Designing a minibinder against uroporphyrin-III methyltransferase

The surface the binder covers on this Bacteroidota uroporphyrin-III methyltransferase is made of loops, neighbouring helical segments and a little of a strand. The binder is a small protein of 71 residues. All structures and outcomes here are computed predictions, and none comes from an experiment.

Target sequence: MSNITLKRIYDHKKPDDTYRILVDRVWPRGLKKSEIFLDEWNREVTPSVKIRKWFDHQESRFKEFTKLYTEELKQKEEELNRLRSIAKTKKVTLLYGAKDPQINHAVILRDVLTKLI

Starting binder sequence: QFSLKELEDMYYATYEAEEDVESAIEILEDEIEENQQQQQQLEKNLKMLKKIRKILRKIKKILKKMIKKKQ

In silico complex, binder last:
């Protein structure tokens, strides 16, 4: 049972009857705020700059990145619980900028939010 | 006097702050451009309304003369 969906923000800019959360720390390059519908821009639950730069989207580093990011998220339990509460009553879309739909931090965040990891 | 770890922590905190500022700059520059376009449209609308007001003032003056002439 999953009320949380992942979508790439560059391909999904318009309202879609879900609670739309951008989960990138850095604003998506080339996108105007007026062109994107967001209910929330949540930078609090994004990975630290240090592990994000180390990861650098390298697939070979994704398993270790998952461990590091999951550990960081343990310190964000209050904010994670807030997001889980929203997901109980609404469909949630986590929007991310990364090109790879499987090797990105939003996948990890969804799994932590749904307690799969 | 700062340790290596303290310097690294400061460096990454500074890096993060710079990225946040870059995002804010991009957002603000776009908003300024959009506001300028909106301002131009409002000025265009205002100019049109002033023309209409001028016409209505002319009509009102003509009608007032016609009313006075029938009195």
């Amino acid at each position: 049972m999953s009320n949380i969906t992942l979508k790439r923000i560059y391909d999904h800019k318009k309202p879609d009857d879900t609670y739309r959360i951008l989960v990138d720390r850095v604003w998506p390059r080339g996108l105007k705020k007026s062109e994107i519908f967001l209910d929330e821009w949540n930078r609090e639950v994004t990975p630290s700059v240090k592990i994000r730069k180390w990861f650098d989207h390298q697939e070979s580093r994704f398993k270790e990145f998952t461990k590091l990011y999951t550990e960081e998220l343990k310190q964000k339990e209050e904010e994670l619980n807030r997001l889980r509460s929203i997901a109980k009553t609404k469909k949630v879309t986590l929007l991310y900028g990364a090109k790879d739909p499987q090797i990105n931090h939003a996948v990890i965040l969804r799994d932590v939010l749904t307690k799969l990891i | 006097q700062f340790s290596l770890k303290e310097l690294e922590d400061m460096y990454y905190a500074t890096y993060e702050a710079e990225e946040d500022v870059e995002s804010a700059i991009e957002i603000l520059e776009d908003e300024i451009e959009e506001n300028q376009q909106q301002q131009q449209q409002l000025e265009k609308n205002l100019k049109m309304l002033k023309k209409i007001r001028k016409i209505l003032r002319k009509i009102k003056k003509i009608l007032k003369k016609m009313i006075k002439k029938k009195q």

Mutations always refer to the binder. Each design is built on the baseline, the best design so far, and compared with it.

Q: The starting binder has no reliable pose, so its contacts are unknown. What is the expected binding outcome of p.Glu16Asp?

A: Binding is likely impaired. The shorter acid also gives no reliable pose, so contacts cannot explain the result.

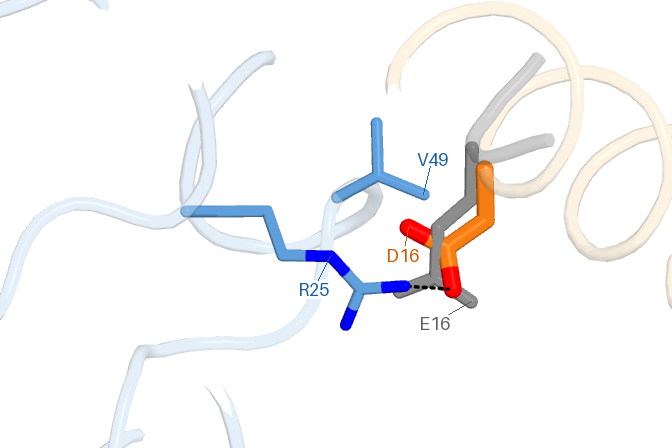
The p.Glu16Asp site with target Arg25 and Val49; close-ups show the old side chain in gray, the new in orange and target residues in blue. The close-ups each come from a single predicted structure, whose polar contacts are dashed; the text counts only contacts that most of the models share.

Q: Does p.Tyr15Gln/p.Glu19Gln/p.Ile27Trp/p.Glu34Asn, all in the binder's first helix, strengthen or weaken the complex?

A: It is predicted to weaken it. The placement stays uncertain, and no single mutation can be blamed.

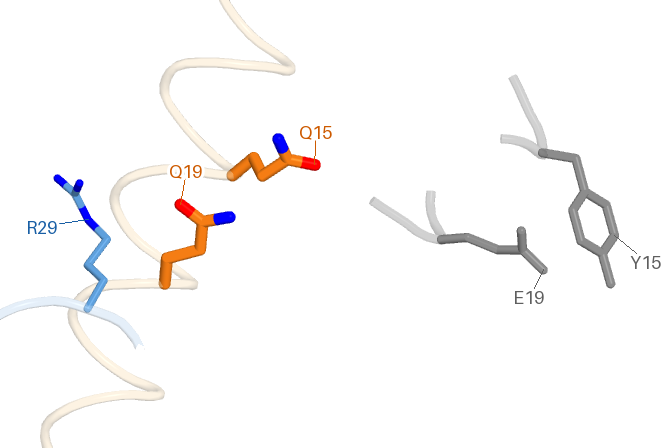
Mutations p.Tyr15Gln/p.Glu19Gln with target Arg29, the old binder laid onto the new pose.

Q: How does p.Glu6Gln/p.Tyr15Met/p.Glu26Asn/p.Glu34Gln, in the same helix, fare against the starting binder?

A: It fares worse in the prediction, again with no dependable contacts to interpret.

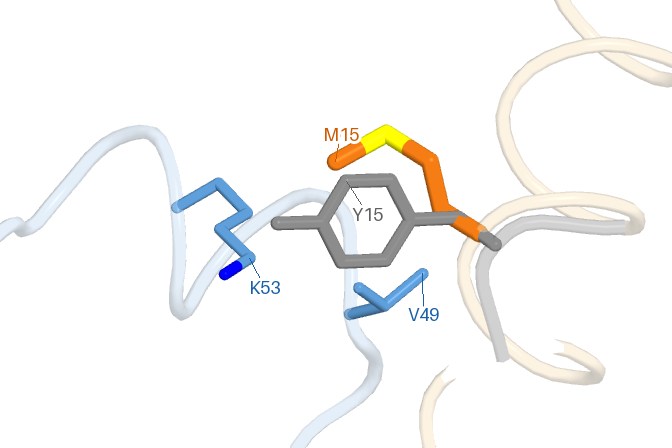
Mutation p.Tyr15Met with target Val49 and Lys53.

Q: What is expected of p.Glu16Asp/p.Glu26Arg/p.Asp30Gly/p.Glu34Asp, which replaces four acids in the first helix?

A: Binding is likely improved, and this design becomes the baseline. A defined pose emerges, in which binder Asp16 makes a backbone hydrogen bond to target Arg25. Binder Arg26 hydrogen-bonds to the backbone of target Trp27 and lies against both Trp27 and target Arg29, despite the latter's like charge. Binder Gly30 only grazes target Lys32, while binder Asp34 rests against that lysine, forms a salt bridge with it and hydrogen-bonds to target Ser34.

These contacts plausibly anchor the helix along its length, but the credit belongs to the set, which includes a mutation that was unfavorable alone.

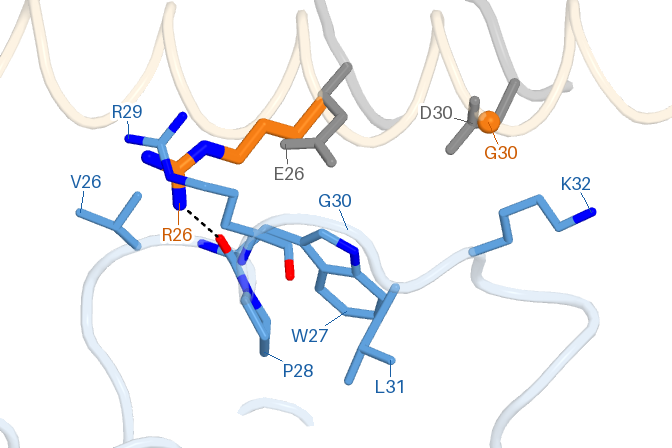
Mutations p.Glu26Arg/p.Asp30Gly beside the target stretch from Val26 to Lys32.

Q: Binder Asp16 has that backbone hydrogen bond to target Arg25. Does p.Asp16Tyr strengthen or weaken the complex?

A: It is predicted to do neither, so Asp16 stays. The tyrosine instead leans on target Val49 and hydrogen-bonds to its backbone, apparently an even trade.

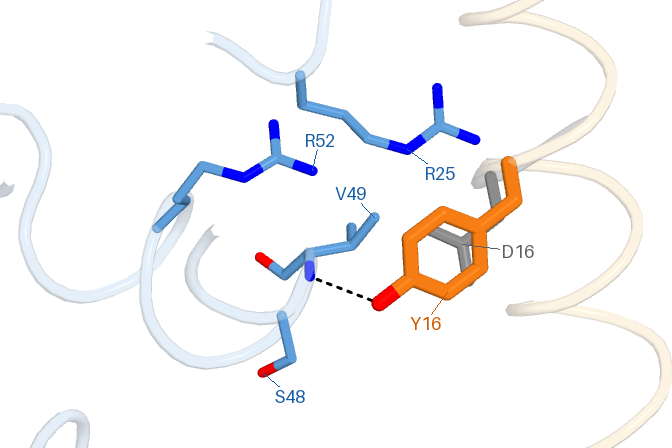
Mutation p.Asp16Tyr with target Arg25, Ser48, Val49 and Arg52.

Q: Binder Gln36 sits in a loop, with no lasting target contact. How does p.Gln36Pro fare?

A: It fares far better in the prediction and is carried forward in the new baseline. Proline makes no lasting contact either. Elsewhere, binder Asp16 and Glu33 gain salt bridges with target Arg25 and Lys32 respectively, while binder Tyr15 loses a hydrogen bond to target Lys53. Proline restricts the backbone, so it may steady the loop and help seat the first helix.

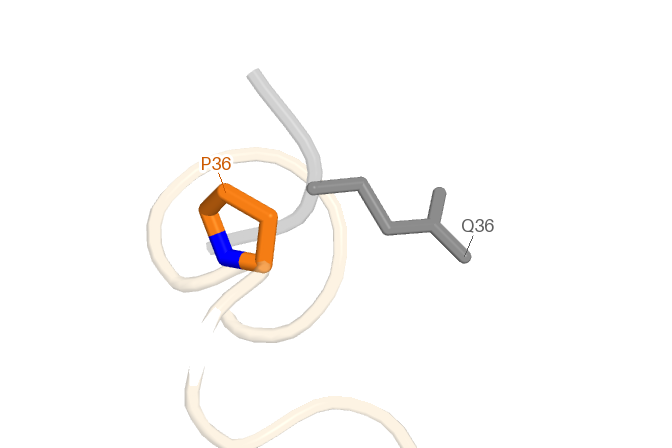
Mutation p.Gln36Pro, with no target residue near enough to draw.

Q: Binder Asp34 pairs with target Lys32 and hydrogen-bonds to target Ser34. What is the expected outcome of p.Asp34Trp?

A: Binding is likely impaired. Tryptophan finds no stable contact, which suggests that this polar spot suits a small acid better than a large, neutral ring.

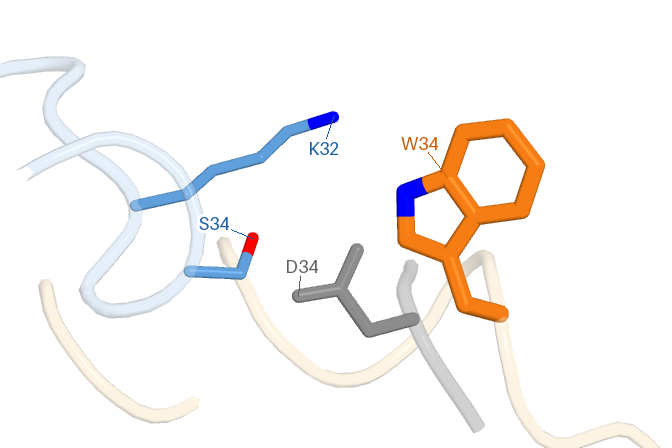
Mutation p.Asp34Trp with target Lys32 and Ser34.

Q: Binder Arg26 lies against target Trp27 and Arg29 and hydrogen-bonds to the Trp27 backbone. Does p.Arg26Phe strengthen or weaken the complex?

A: The modelled complex is weaker. Phenylalanine touches target Val26, Trp27 and Arg29, but its ring cannot donate the hydrogen bond. Binder Asp16 also loses its backbone bond to target Arg25, while binder Tyr15 regains its bond to target Lys53. Packing alone seems insufficient here.

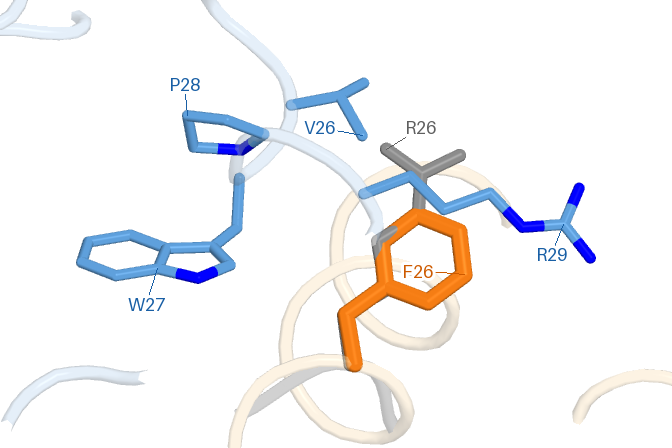
Mutation p.Arg26Phe with target Val26, Trp27, Pro28 and Arg29.

Q: Binder Tyr12 rests on target Val49 and Lys50, and binder Tyr15 on target Val49 and Lys53. Binder Glu19 touches target Val26 and pairs with target Arg52. How does p.Tyr12Phe/p.Tyr15Gln/p.Glu19Leu/p.Arg26Tyr fare?

A: It is predicted to fare far worse and has no reliable pose. Removing an aromatic contact, a salt bridge and the arginine together may be too much, though their shares cannot be separated.

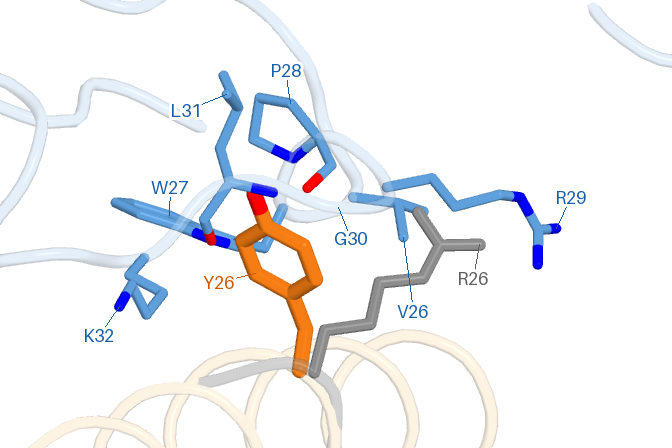
Mutation p.Arg26Tyr laid onto the baseline pose, beside target Val26 through Lys32.

Q: Binder Ser23 nestles against target Trp27 and Trp41 and hydrogen-bonds to the Trp27 backbone. What is expected when it changes along with three positions already described, in p.Tyr15Trp/p.Ser23Ile/p.Arg26Tyr/p.Asp34Gln?

A: Binding is likely much impaired, and the placement becomes uncertain. Isoleucine lacks serine's hydroxyl and glutamine lacks aspartate's charge, but any of the four mutations could contribute.

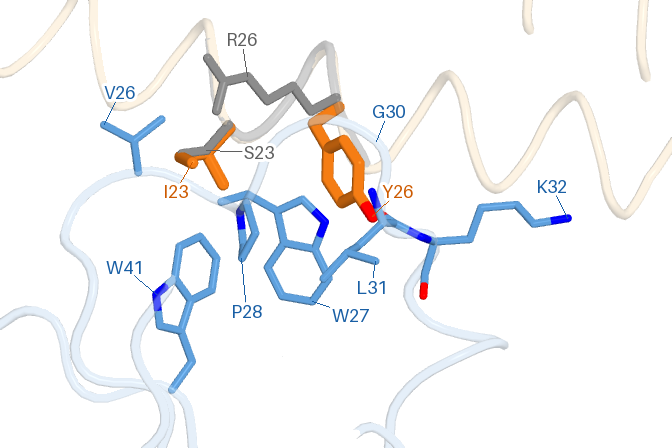
Mutations p.Ser23Ile/p.Arg26Tyr laid onto the baseline pose, with target residues including Trp27, Lys32 and Trp41.

Q: Binder Glu33 lies against target Lys32 in a salt bridge. Does p.Glu33Ser strengthen or weaken the complex?

A: It does neither in the prediction, and Glu33 is kept. Serine hydrogen-bonds to the same lysine, so a neutral polar contact seems sufficient, perhaps because binder Asp34 still supplies a negative charge.

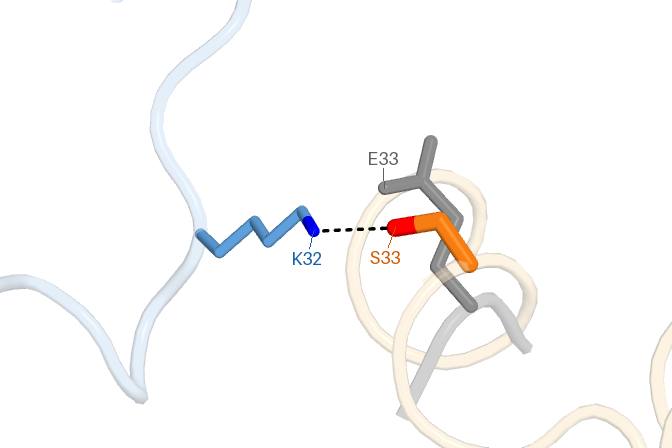
Mutation p.Glu33Ser with target Lys32.

Q: Binder Asp20 forms salt bridges with target Arg25 and Arg43, and binder Gly30 just brushes target Lys32. How does p.Glu19Val/p.Asp20Gly/p.Arg26Phe/p.Gly30Glu fare?

A: Its computed outcome is far worse, with no dependable pose. Losing the acids at 19 and 20, which face target arginines, is a plausible cause, and glycine may loosen the helix. However, p.Arg26Phe is already unfavorable alone, and the effect at position 30 is not isolated.

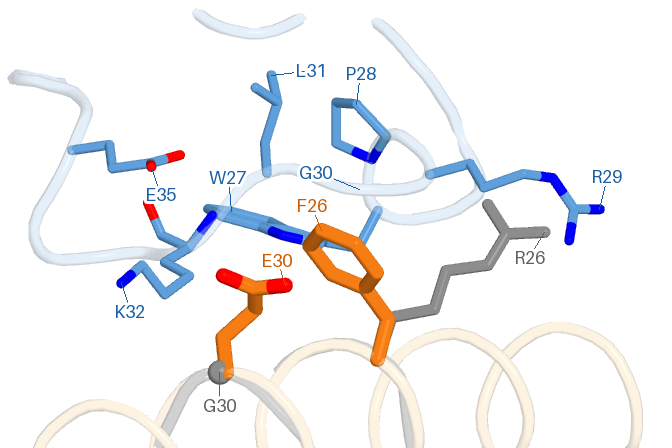
Mutations p.Arg26Phe/p.Gly30Glu laid onto the baseline pose, with target Trp27 through Lys32 and Glu35.

Q: Binder Arg26 contacts both Trp27 and Arg29 of the target. What is the expected outcome of p.Arg26Lys?

A: Binding is likely impaired. Lysine keeps the hydrogen bond and packing with target Trp27 but no longer lies against target Arg29. As with phenylalanine, binder Asp16 loses its backbone bond and binder Tyr15 bonds to target Lys53. Arginine's longer reach and flat guanidinium group may offer something that charge alone does not.

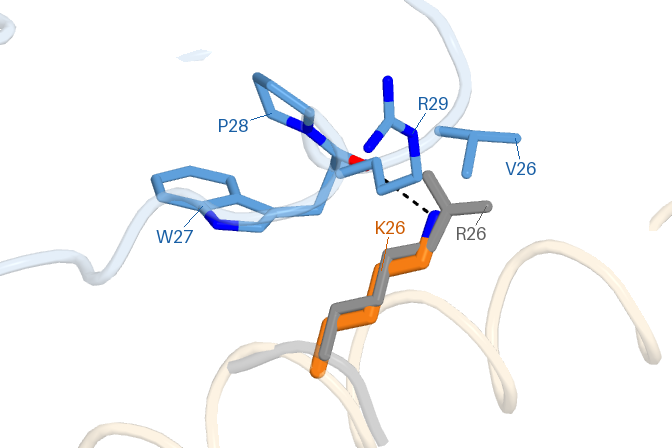
Mutation p.Arg26Lys with target Val26, Trp27, Pro28 and Arg29.

Q: Binder Glu19 meets target Val26 and Arg52, whereas binder Glu29 and the second helix's Lys50 and Lys60 make no lasting target contact. Does p.Glu19Asp/p.Glu29Lys/p.Lys50Leu/p.Lys60Arg strengthen or weaken the complex?

A: Predicted binding is about the same, and the baseline stands. Binder Asp19 keeps the bridge to target Arg52 and touches target Arg25 and Val26, although binder Asp16 loses its salt bridge. The other three residues remain off the interface. Either acid appears workable at position 19.

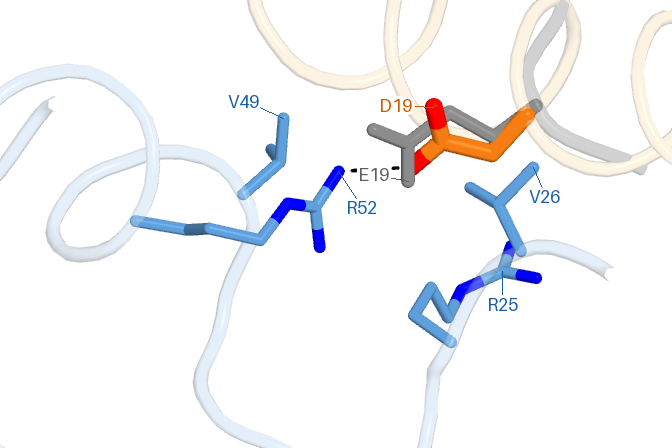
Mutation p.Glu19Asp with target Arg25, Val26, Val49 and Arg52.

Q: Binder Tyr12 meets target Val49 and Lys50, binder Ser23 meets target Trp27 and Trp41, and binder Glu33 and Asp34 share target Lys32. How does p.Tyr12Gln/p.Ser23Trp/p.Glu33Tyr/p.Asp34Gln fare?

A: It is predicted to fare far worse and cannot be placed reliably. Crowding at position 23 and the loss of both acids are possible reasons, neither tested alone.

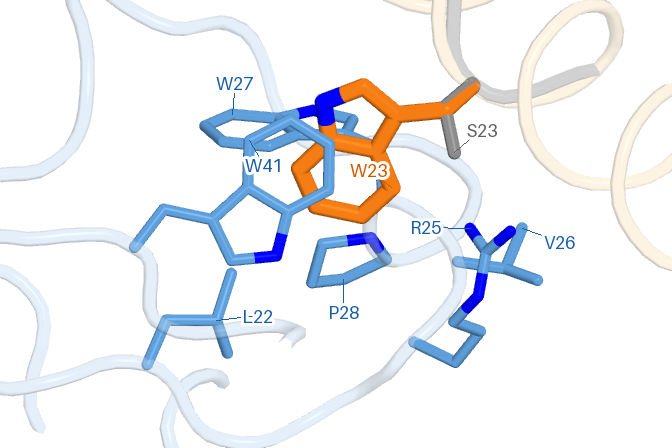
Mutation p.Ser23Trp laid onto the baseline pose, with target residues including Val26, Trp27 and Trp41.

Q: Binder Tyr12 lies across target Val49 and Lys50. What is expected of p.Tyr12Asp?

A: Binding is likely impaired. Aspartate still touches target Val49 and gains a salt bridge with target Lys53, against which binder Tyr11 now rests, but the contact with target Lys50 is gone. The new charge pair apparently cannot replace the ring's broad surface.

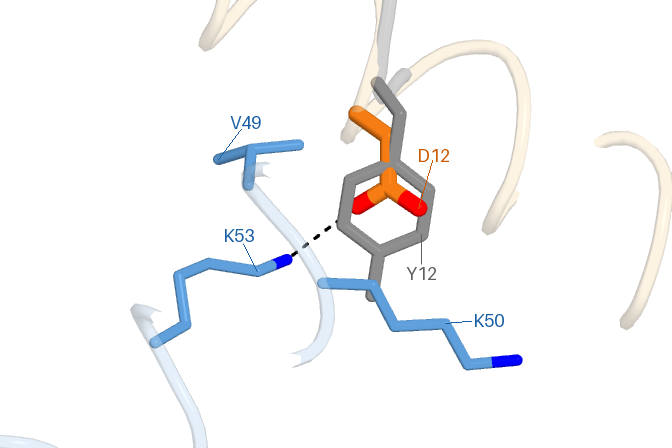
Mutation p.Tyr12Asp with target Val49, Lys50 and Lys53.

Q: Binder Arg26 bonds to target Trp27 while sitting close to the like-charged target Arg29. Does p.Arg26Asp strengthen or weaken the complex?

A: It is predicted to weaken it. Aspartate scarcely reaches either residue. Binder Asp16 now merely rests on target Arg25, losing its hydrogen bond and salt bridge, while binder Tyr15 and Glu19 gain polar contacts with target Lys53. Reach and hydrogen bonding seem to matter more here than opposite charge.

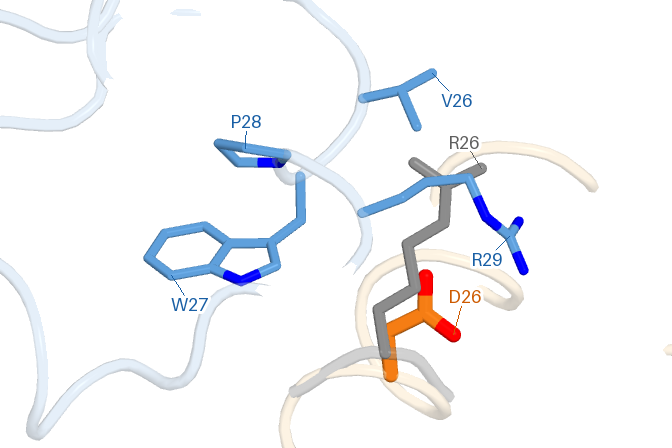
Mutation p.Arg26Asp with target Val26, Trp27, Pro28 and Arg29.

The best design overall is p.Glu16Asp/p.Glu26Arg/p.Asp30Gly/p.Glu34Asp/p.Gln36Pro. It has a confidently modelled interface and is predicted to bind far better than the start.

Final binder sequence: QFSLKELEDMYYATYDAEEDVESAIRILEGEIEDNPQQQQQLEKNLKMLKKIRKILRKIKKILKKMIKKKQ

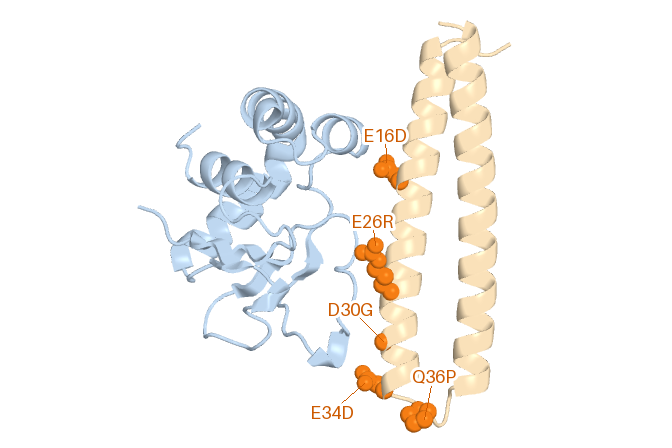
The whole final complex, with the target pale blue, the binder pale orange and side chains that differ from the start as orange spheres.

The predictions favor a binder that presents one long helix to this target. At one end, binder Tyr12 and Tyr15 cover the target's Val49 and nearby lysines, and binder Tyr11 hydrogen-bonds to target Lys53. Acids at binder positions 16, 19 and 20 meet target Arg25, Arg52 and Arg43, although tyrosine did about as well at 16 before the proline was added.

In the middle, binder Ser23 and Ile27 fit against target Trp27 and Trp41, and binder Glu22 touches target Val26, though none is tested alone. Binder position 26 favors arginine, which, unlike phenylalanine, lysine or aspartate, both bonds to the target's Trp27 backbone and lies against its Arg29. At the far end, target Lys32 is well served by binder Asp34 and either glutamate or serine at 33, with proline favored at 36 in the following loop.

The predictions argue against aspartate at binder position 12, tryptophan at 34, choosing residue 26 by charge alone, and replacing several of these interface side chains at once with chemically different ones.